Side-chain replacements in a nanobody against bleomycin resistance protein

How does a binder hold a surface with so few handles? This site on bacterial bleomycin resistance protein is mostly helical, with small alanines and glycines lying among larger nonpolar residues and a few charges. A nanobody must cover the nonpolar surface while leaving polar groups either a partner or access to water.

Target sequence: MGSSPVCTITFGRVAPCLPVRDIRAAFAFYSGILGFQKVFENGDPVGFMVLKKDAAEIHLSQNRAHVATTVNVFHMFVSDIDAFHEICEAAGVRIIKALKDKDYGQRAFVLADPDGNRIDVGERRPA

Starting nanobody: QVQLVESGGGMVQPGGSLRLSCAASGFTISDDAMAWVRRAPGKGPEWVSTIFQDGDYAYYADSVKGRFTISRDNAKNTLYLQMNSLKPEDTALYYCARIVIYNNGSREGNRTYWGQGTQVTVSS

Predicted complex (target, then binder):
Amino acid sequence: MGSSPVCTITFGRVAPCLPVRDIRAAFAFYSGILGFQKVFENGDPVGFMVLKKDAAEIHLSQNRAHVATTVNVFHMFVSDIDAFHEICEAAGVRIIKALKDKDYGQRAFVLADPDGNRIDVGERRPA
Amino acid sequence: QVQLVESGGGMVQPGGSLRLSCAASGFTISDDAMAWVRRAPGKGPEWVSTIFQDGDYAYYADSVKGRFTISRDNAKNTLYLQMNSLKPEDTALYYCARIVIYNNGSREGNRTYWGQGTQVTVSS
Repeated sequence: MGSSPVCTITFGRVAPCLPVRDIRAAFAFYSGILGFQKVFENGDPVGFMVLKKDAAEIHLSQNRAHVATTVNVFHMFVSDIDAFHEICEAAGVRIIKALKDKDYGQRAFVLADPDGNRIDVGERRPA
Repeated sequence: QVQLVESGGGMVQPGGSLRLSCAASGFTISDDAMAWVRRAPGKGPEWVSTIFQDGDYAYYADSVKGRFTISRDNAKNTLYLQMNSLKPEDTALYYCARIVIYNNGSREGNRTYWGQGTQVTVSS
């Protein structure tokens, strides 16, 4: 009675893929306001992009039929949420939920991109 | 050093027009998103319009859509706001702003750079 080898399957990071109606306009938003850099694109015309800022990675997928929901599509930590929120306000980013302290030890707000995709942004706070 | 100087404000009657200018130095205006923000008497800042570095994309607050046009002249390193059909509620101090988020946690740059502002007064 020998033991069978055990194959361990590990999962890596997950990168959200955001449907966007106009990928060039979405790129202008994510790069020009949120500071993401394009590290890959595909299609002719371009229909897909990979964007990175620091440890964050998102994907954009062209979809002219996109209809946004009221559900947050992902949560993202930032290191100085008050400064980030001020930048968002100055740039006219749509704020869905106001910046405030939450019961679970975060300070957070919700923004929307030009296509209505909702992003929950937080910063951990010491107790 | 980054500098933004607004001009072109003044007193105008309702229905009139003004063009605001923002002369930029210390950076190339086409490299960044740029915005106009206004502060009315007794109120906090209100966003007016943003133009992206990628050319012709621009957004407007609902209160100014169809009346205001943001633009830039890259050769003059200057941002503009054409304001038409002005209303008394457009009375405010108008600022241009440079929108910058730096990578890798550099502390120089998680800021909006502002000018000194130019006053627009709309009254009969």

All structures here are computed, and so is every verdict on binding; nothing is measured. Numbering runs sequentially along each chain and follows no antibody scheme. Replacements are always in the nanobody, whose binding loops are called CDRs. Each variant is built on and compared with the baseline, the best design so far.

1. Q: In CDR3, I99 rests against target A90 and A91, and N104 has a backbone hydrogen bond to target D54. What does I99V/N104H do? A: It is predicted to weaken binding greatly, and no reliable bound arrangement emerges. Valine may fall short of the alanines, or histidine may disturb the loop, but the pair cannot be separated. The start remains the baseline.

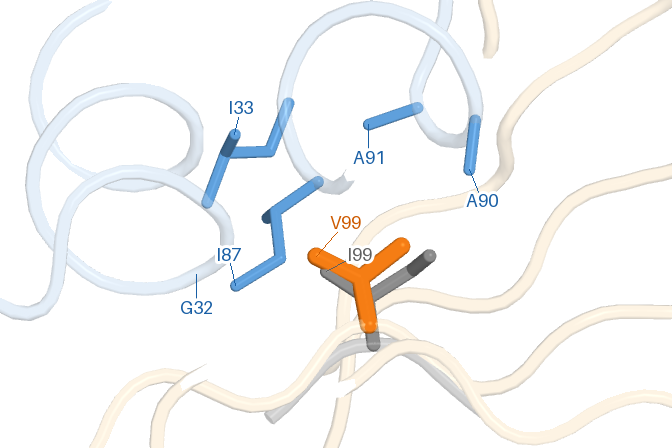
I99V beside target G32, I33, I87, A90 and A91, with the old side chain gray, the new one orange and target residues blue. Each close-up shows one of several predicted models, with close polar atoms joined by dashes; the description keeps to bonds found in a majority of the models.

2. Q: F52 in CDR2 lies against target A28, F29 and I33, while T112 in CDR3 meets target A90. How does F52L/T112V fare? A: The modelled interaction gets much stronger, and this becomes the baseline. L52 keeps target A28 and I33, and V112 reaches target E86 and I87 as well as A90. Leucine may fit the helix better, and valine trades a hydroxyl for a methyl beside nonpolar surface, though neither can be credited alone.

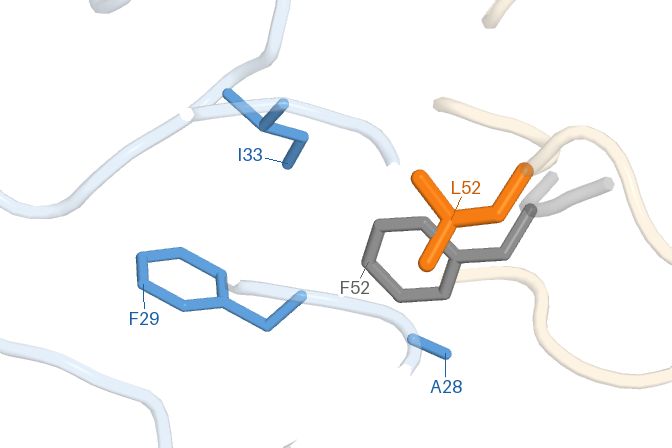
F52L beside target A28, F29 and I33.

3. Q: Nanobody L52 now sits on target A28 and I33. What follows from L52K? A: This variant is predicted to bind far more weakly and cannot be placed with confidence. The likely cost is burying a charge against side chains that cannot compensate for its lost water.

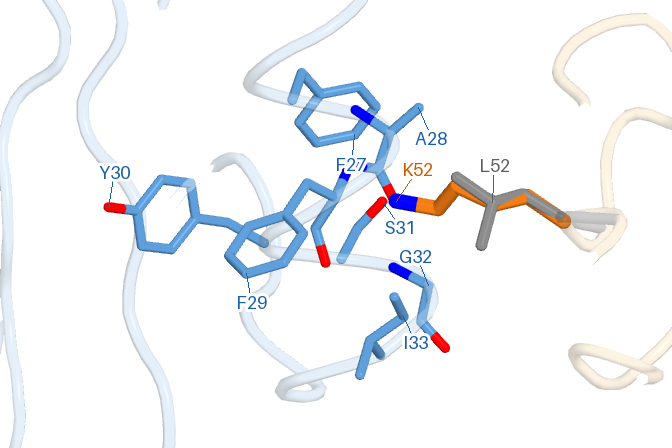
L52K, overlaid on the baseline pose, near target A28, F29, G32 and I33.

4. Q: And L52Y, at the same contact with target A28 and I33? A: The modelled interaction gets much weaker. Tyrosine touches both residues and target F29, just as phenylalanine did, so reaching more residues does not ensure a better fit. Its rigid ring or its hydroxyl may sit poorly here.

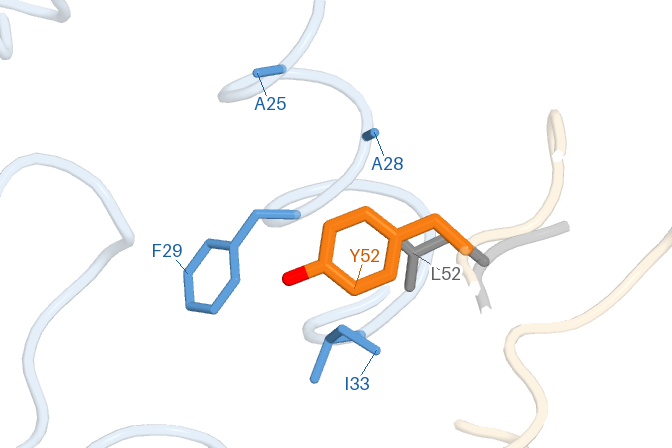
L52Y with target A25, A28, F29 and I33.

5. Q: In CDR3, R111 grazes target A83 and I87, and V112 lies against target E86, I87 and A90. What about R111F/V112F? A: Together they are predicted to weaken binding sharply. F112 keeps the same partners, and F111 only brushes target I87. Crowding at 112 or loss of the arginine could be responsible, but the contacts do not settle it.

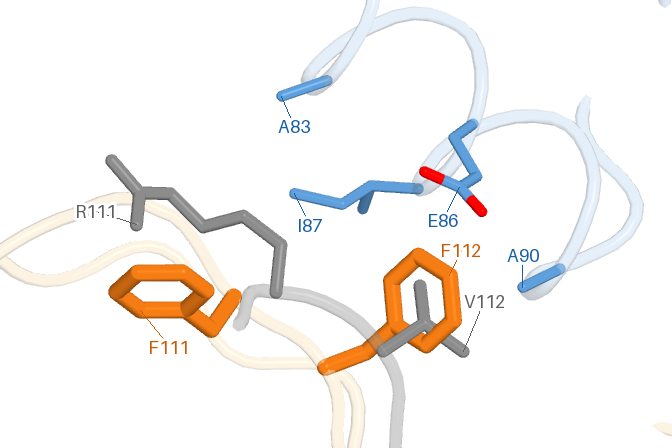
R111F/V112F with target A83, E86, I87 and A90.

6. Q: E108 in CDR3 has no lasting contact with the target. What happens with E108Y? A: The variant is predicted to bind more weakly. Tyrosine finds no steady partner either. Elsewhere, nanobody G105 gains a backbone hydrogen bond to target D54, and nanobody Q53 loses contact with target G32, so the effect may be indirect.

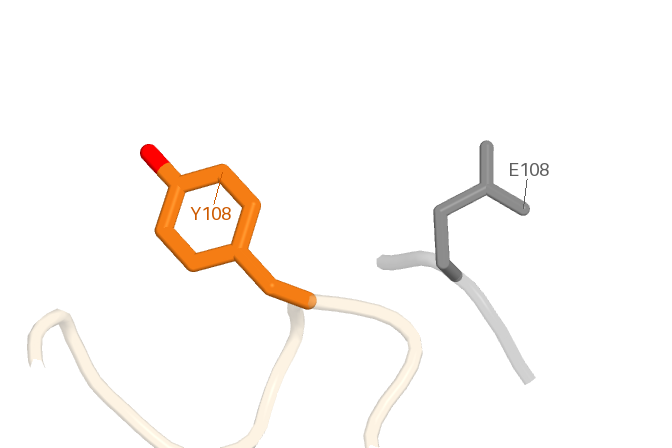
E108Y, with the baseline overlaid on the variant's pose and no target residue close enough to draw.

7. Q: T50 in CDR2 touches target A91 and hydrogen-bonds to its backbone, while nanobody R111 skims target A83 and I87. What does T50W/R111W bring? A: The modelled interaction gets far weaker, with no dependable placement of the nanobody. Tryptophan at 50 removes the bonding hydroxyl and probably needs too much room, although the replacement at 111 may contribute.

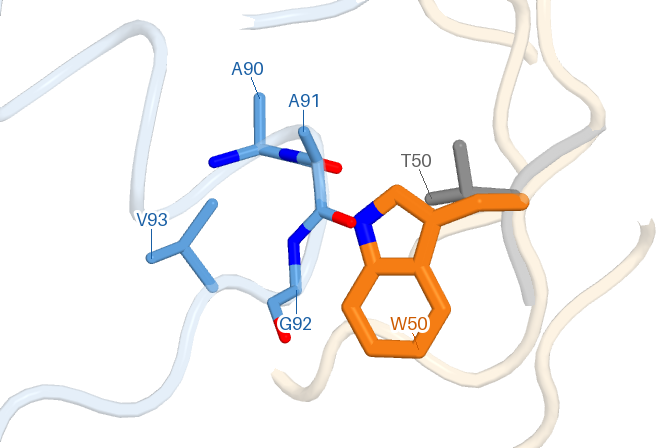
T50W, overlaid on the baseline pose, near target A90, A91, G92 and V93.

8. Q: The nanobody's D54, in CDR2, only just reaches target A28. How does D54E compare? A: It is predicted to strengthen binding and joins the baseline. Glutamate settles against target F27 and A28, although nanobody Q53 loses contact with target G32. The extra methylene plausibly supplies reach while preserving the charge.

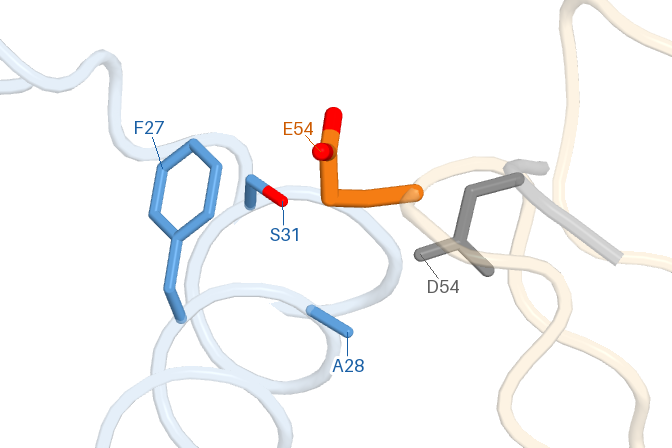
D54E beside target F27, A28 and S31.

9. Q: I101 in CDR3 nestles among target I33, L34, G35, K53 and I87. What is the effect of I101M? A: Predicted binding is essentially unchanged, so isoleucine stays. Methionine keeps those partners and adds target F84. The pocket seems to accept either nonpolar shape, with methionine's flexibility perhaps offsetting the added contact.

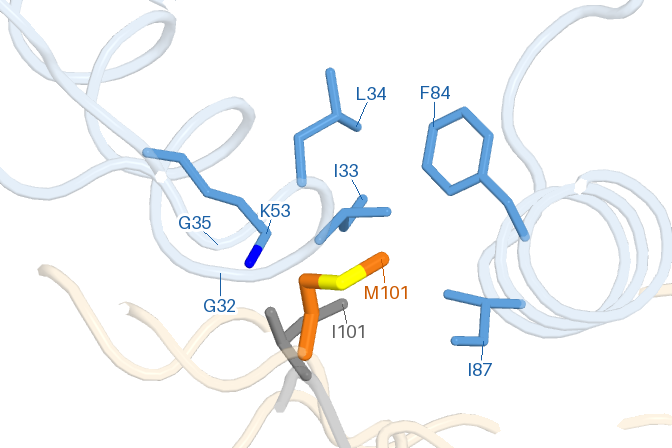
I101M among target I33, L34, G35, K53, F84 and I87.

10. Q: N110 in CDR3 makes glancing contact with target A83 and I87. Where does N110F lead? A: The modelled interaction gets weaker. The ring presses against target K53, F84 and I87, but nanobody I101 loses target L34. The two side chains may be competing for the same patch.

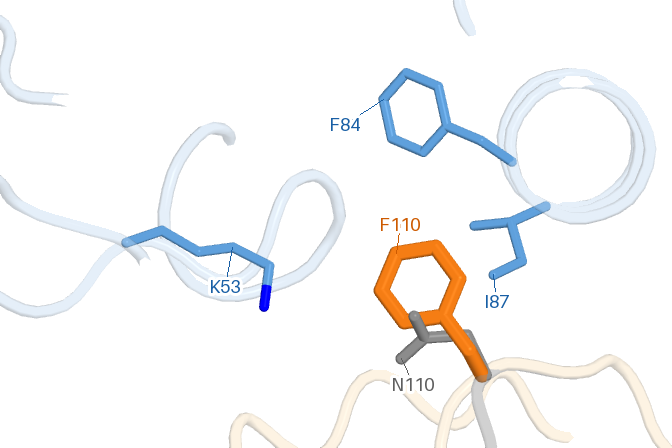
N110F beside target K53, F84 and I87.

11. Q: In the current baseline, L52 contacts target A28, F29 and I33, and nanobody R111 brushes target I87. What of L52S/R111Y? A: The variant is predicted to bind much more weakly, and its position on the target is uncertain. Small, polar serine probably leaves the nonpolar patch poorly covered, though the tyrosine's share is unknown.

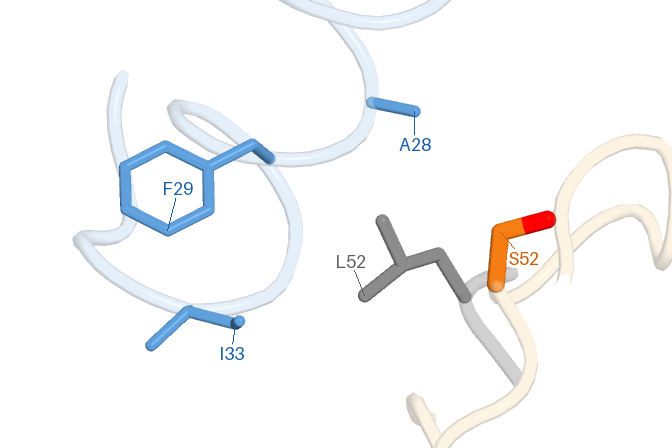
L52S, overlaid on the baseline pose, near target A28, F29 and I33.

12. Q: Return to nanobody I101, surrounded by target I33, L34, G35, K53 and I87. What does I101E do? A: It is predicted to weaken binding greatly. Of those partners, glutamate keeps only G35. The nearby target lysine apparently cannot repay the cost of bringing a carboxylate into a mostly nonpolar pocket.

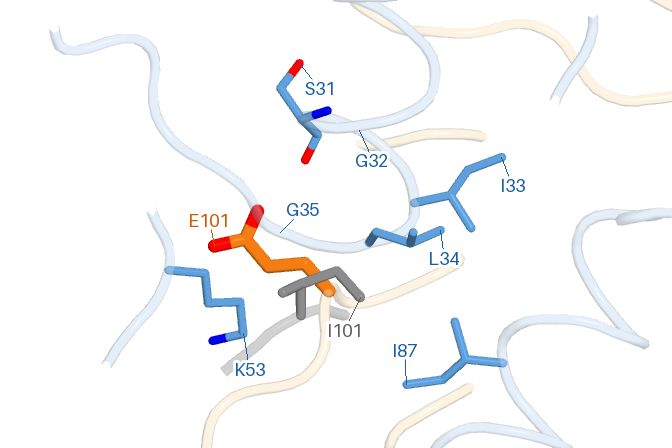
I101E with target I33, L34, G35, K53 and I87.

13. Q: Nanobody I99 covers target A90 and A91, and nanobody V112 covers target E86, I87 and A90. How does I99S/V112I turn out? A: The modelled interaction gets much weaker. I112 retains valine's partners, whereas S99 merely grazes target I87 and A90. Lost packing at 99 is the likelier cause and would fit variant 1, but neither variant isolates it.

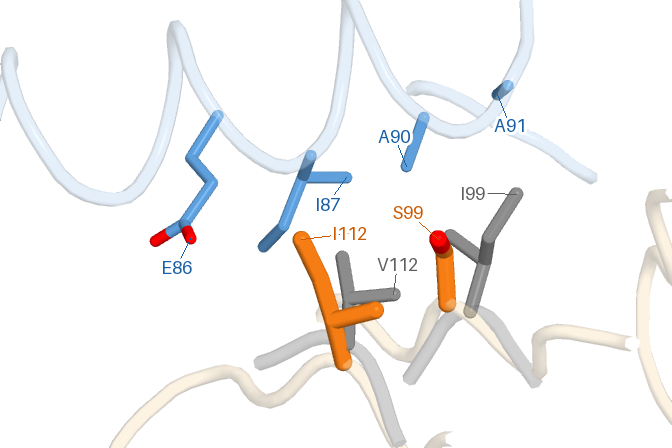
I99S/V112I with target E86, I87, A90 and A91.

14. Q: Y102 in CDR3 holds target K53 through a backbone hydrogen bond. What comes of Y102R? A: This variant is predicted to bind more tightly and becomes the baseline. The backbone bond persists. In CDR2, L52 and Q53 gain contact with target G32, and Q53 hydrogen-bonds to its backbone, while nanobody E54 leaves target F27 and A28 and nanobody Y57 leaves target R24. Arginine gains no contact that explains the result; the nanobody may simply sit differently.

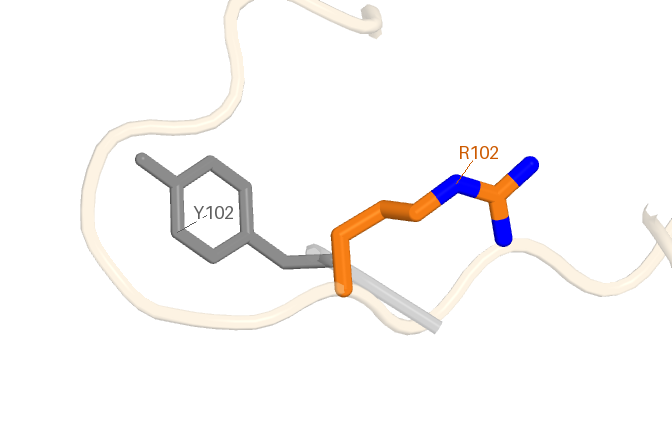
Y102R, with no target residue near enough to be drawn.

15. Q: V100 in CDR3 lightly touches target I87. What should we expect from V100W? A: Predicted binding gets weaker. Tryptophan makes the same marginal contact, so the interface offers no clear explanation.

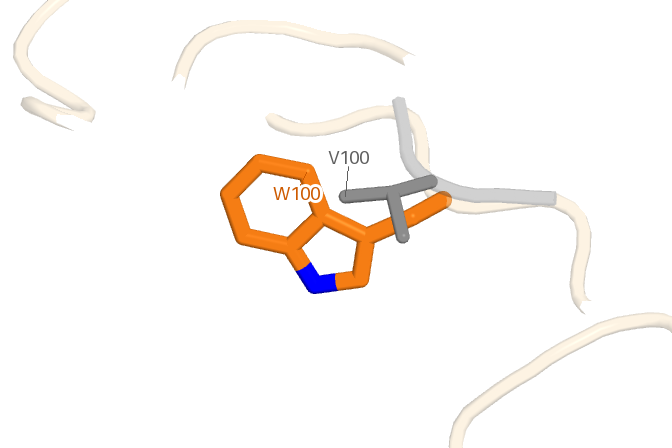
V100W, with no target residue within drawing range.

16. Q: N103 in CDR3 hydrogen-bonds to target Q37. How does N103E behave? A: It is predicted to weaken binding. Glutamate keeps the bond and leans on Q37, but brings its negative charge close to target D54. Repulsion is a plausible cause, and the CDR2 contacts with target G32 also disappear as others form.

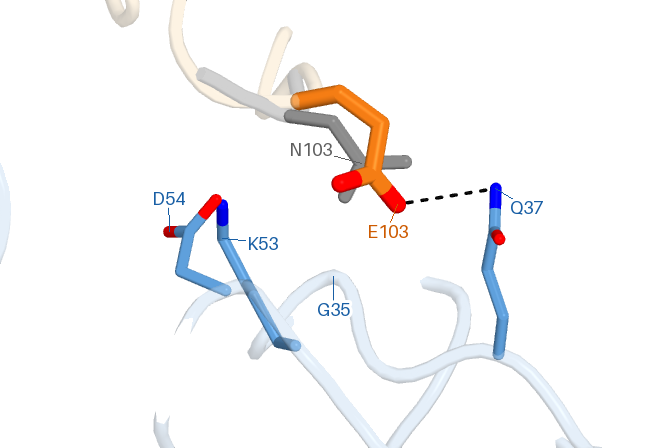
N103E beside target G35, Q37, K53 and D54.

17. Q: Y59 in CDR2 skims target A25, A28, F29 and I33. What happens with Y59P? A: The modelled interaction gets weaker. Proline makes no steady contact, and nanobody Y57 loses target A25. Either the ring's light contacts matter, or proline distorts the backbone that positions its neighbours.

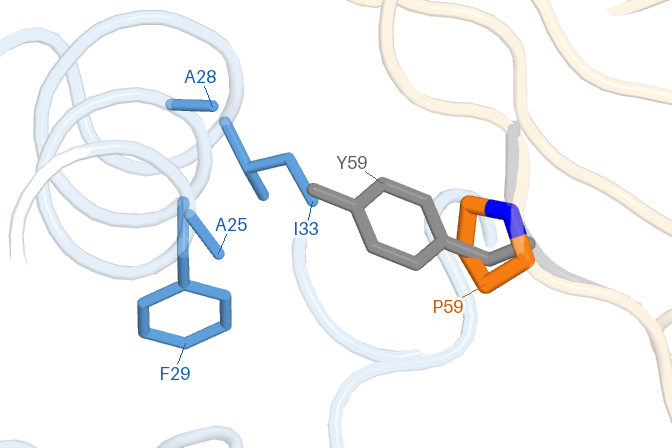
Y59P with target A25, A28, F29 and I33.

18. Q: Y57 in CDR2 lies across target A25 and A28. What does Y57S do? A: The variant is predicted to bind more weakly. Serine scarcely reaches target A28, and nanobody Q53 loses its hydrogen bond to target G32. A broad ring probably covers these small alanines in a way serine cannot.

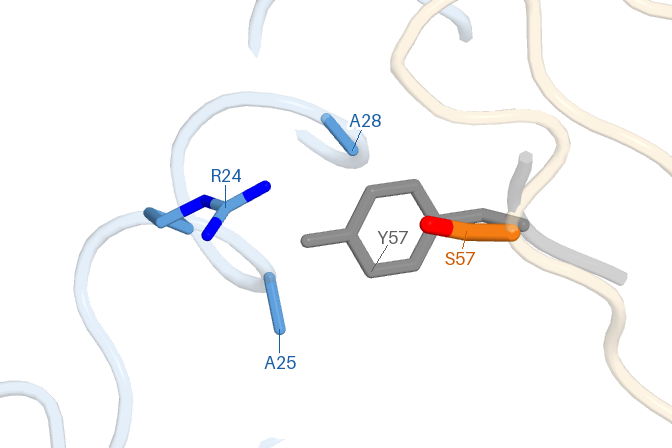
Y57S beside target R24, A25 and A28.

The best design overall is variant 14, which carries F52L/D54E/Y102R/T112V. It is predicted to bind much more tightly than the start, and its interface is modelled with confidence.

Final sequence: QVQLVESGGGMVQPGGSLRLSCAASGFTISDDAMAWVRRAPGKGPEWVSTILQEGDYAYYADSVKGRFTISRDNAKNTLYLQMNSLKPEDTALYYCARIVIRNNGSREGNRVYWGQGTQVTVSS

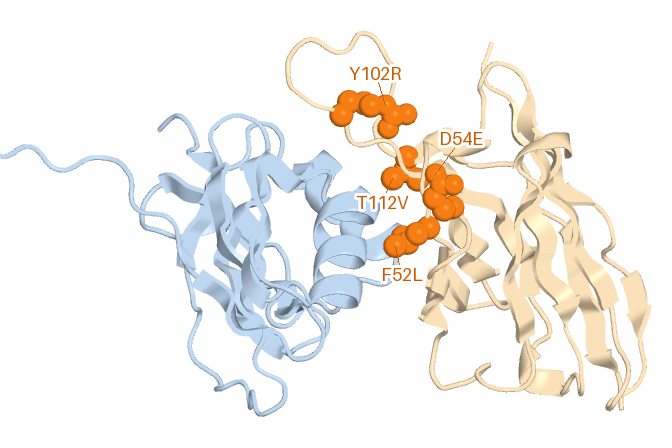
The final complex, with the target pale blue, the nanobody pale orange and the side chains that differ from the start as orange spheres.

So what does this target want from a binder? The predictions favor medium-sized nonpolar side chains at the centre: L52 on target A28, G32 and I33; I99 and V112 on the target helix around I87 and A90; and isoleucine or methionine at 101, near target L34 and F84. Aromatic residues extend the cover, with Y57 over target A25 and A28 and Y59 nearby. Framework W47 and W114, never varied here, rest on target A91 and A90 respectively.

Around this packing, the favored model has hydrogen bonds from nanobody T50 and Q53 to the target backbone, from nanobody N103 to target Q37, and through backbone at nanobody 102 and 104 to target K53 and D54. The predictions also prefer glutamate at nanobody 54 and arginine at 102, although the final side-chain contacts explain neither. They disfavor lysine or tyrosine at 52, negative charge at 101 or 103, proline at 59, serine at 57, and aromatic rings at 100, 108 or 110. Less certainly, because the evidence comes from paired replacements, they advise against shrinking 52 or 99 and against putting large rings at 50, 111 or 112.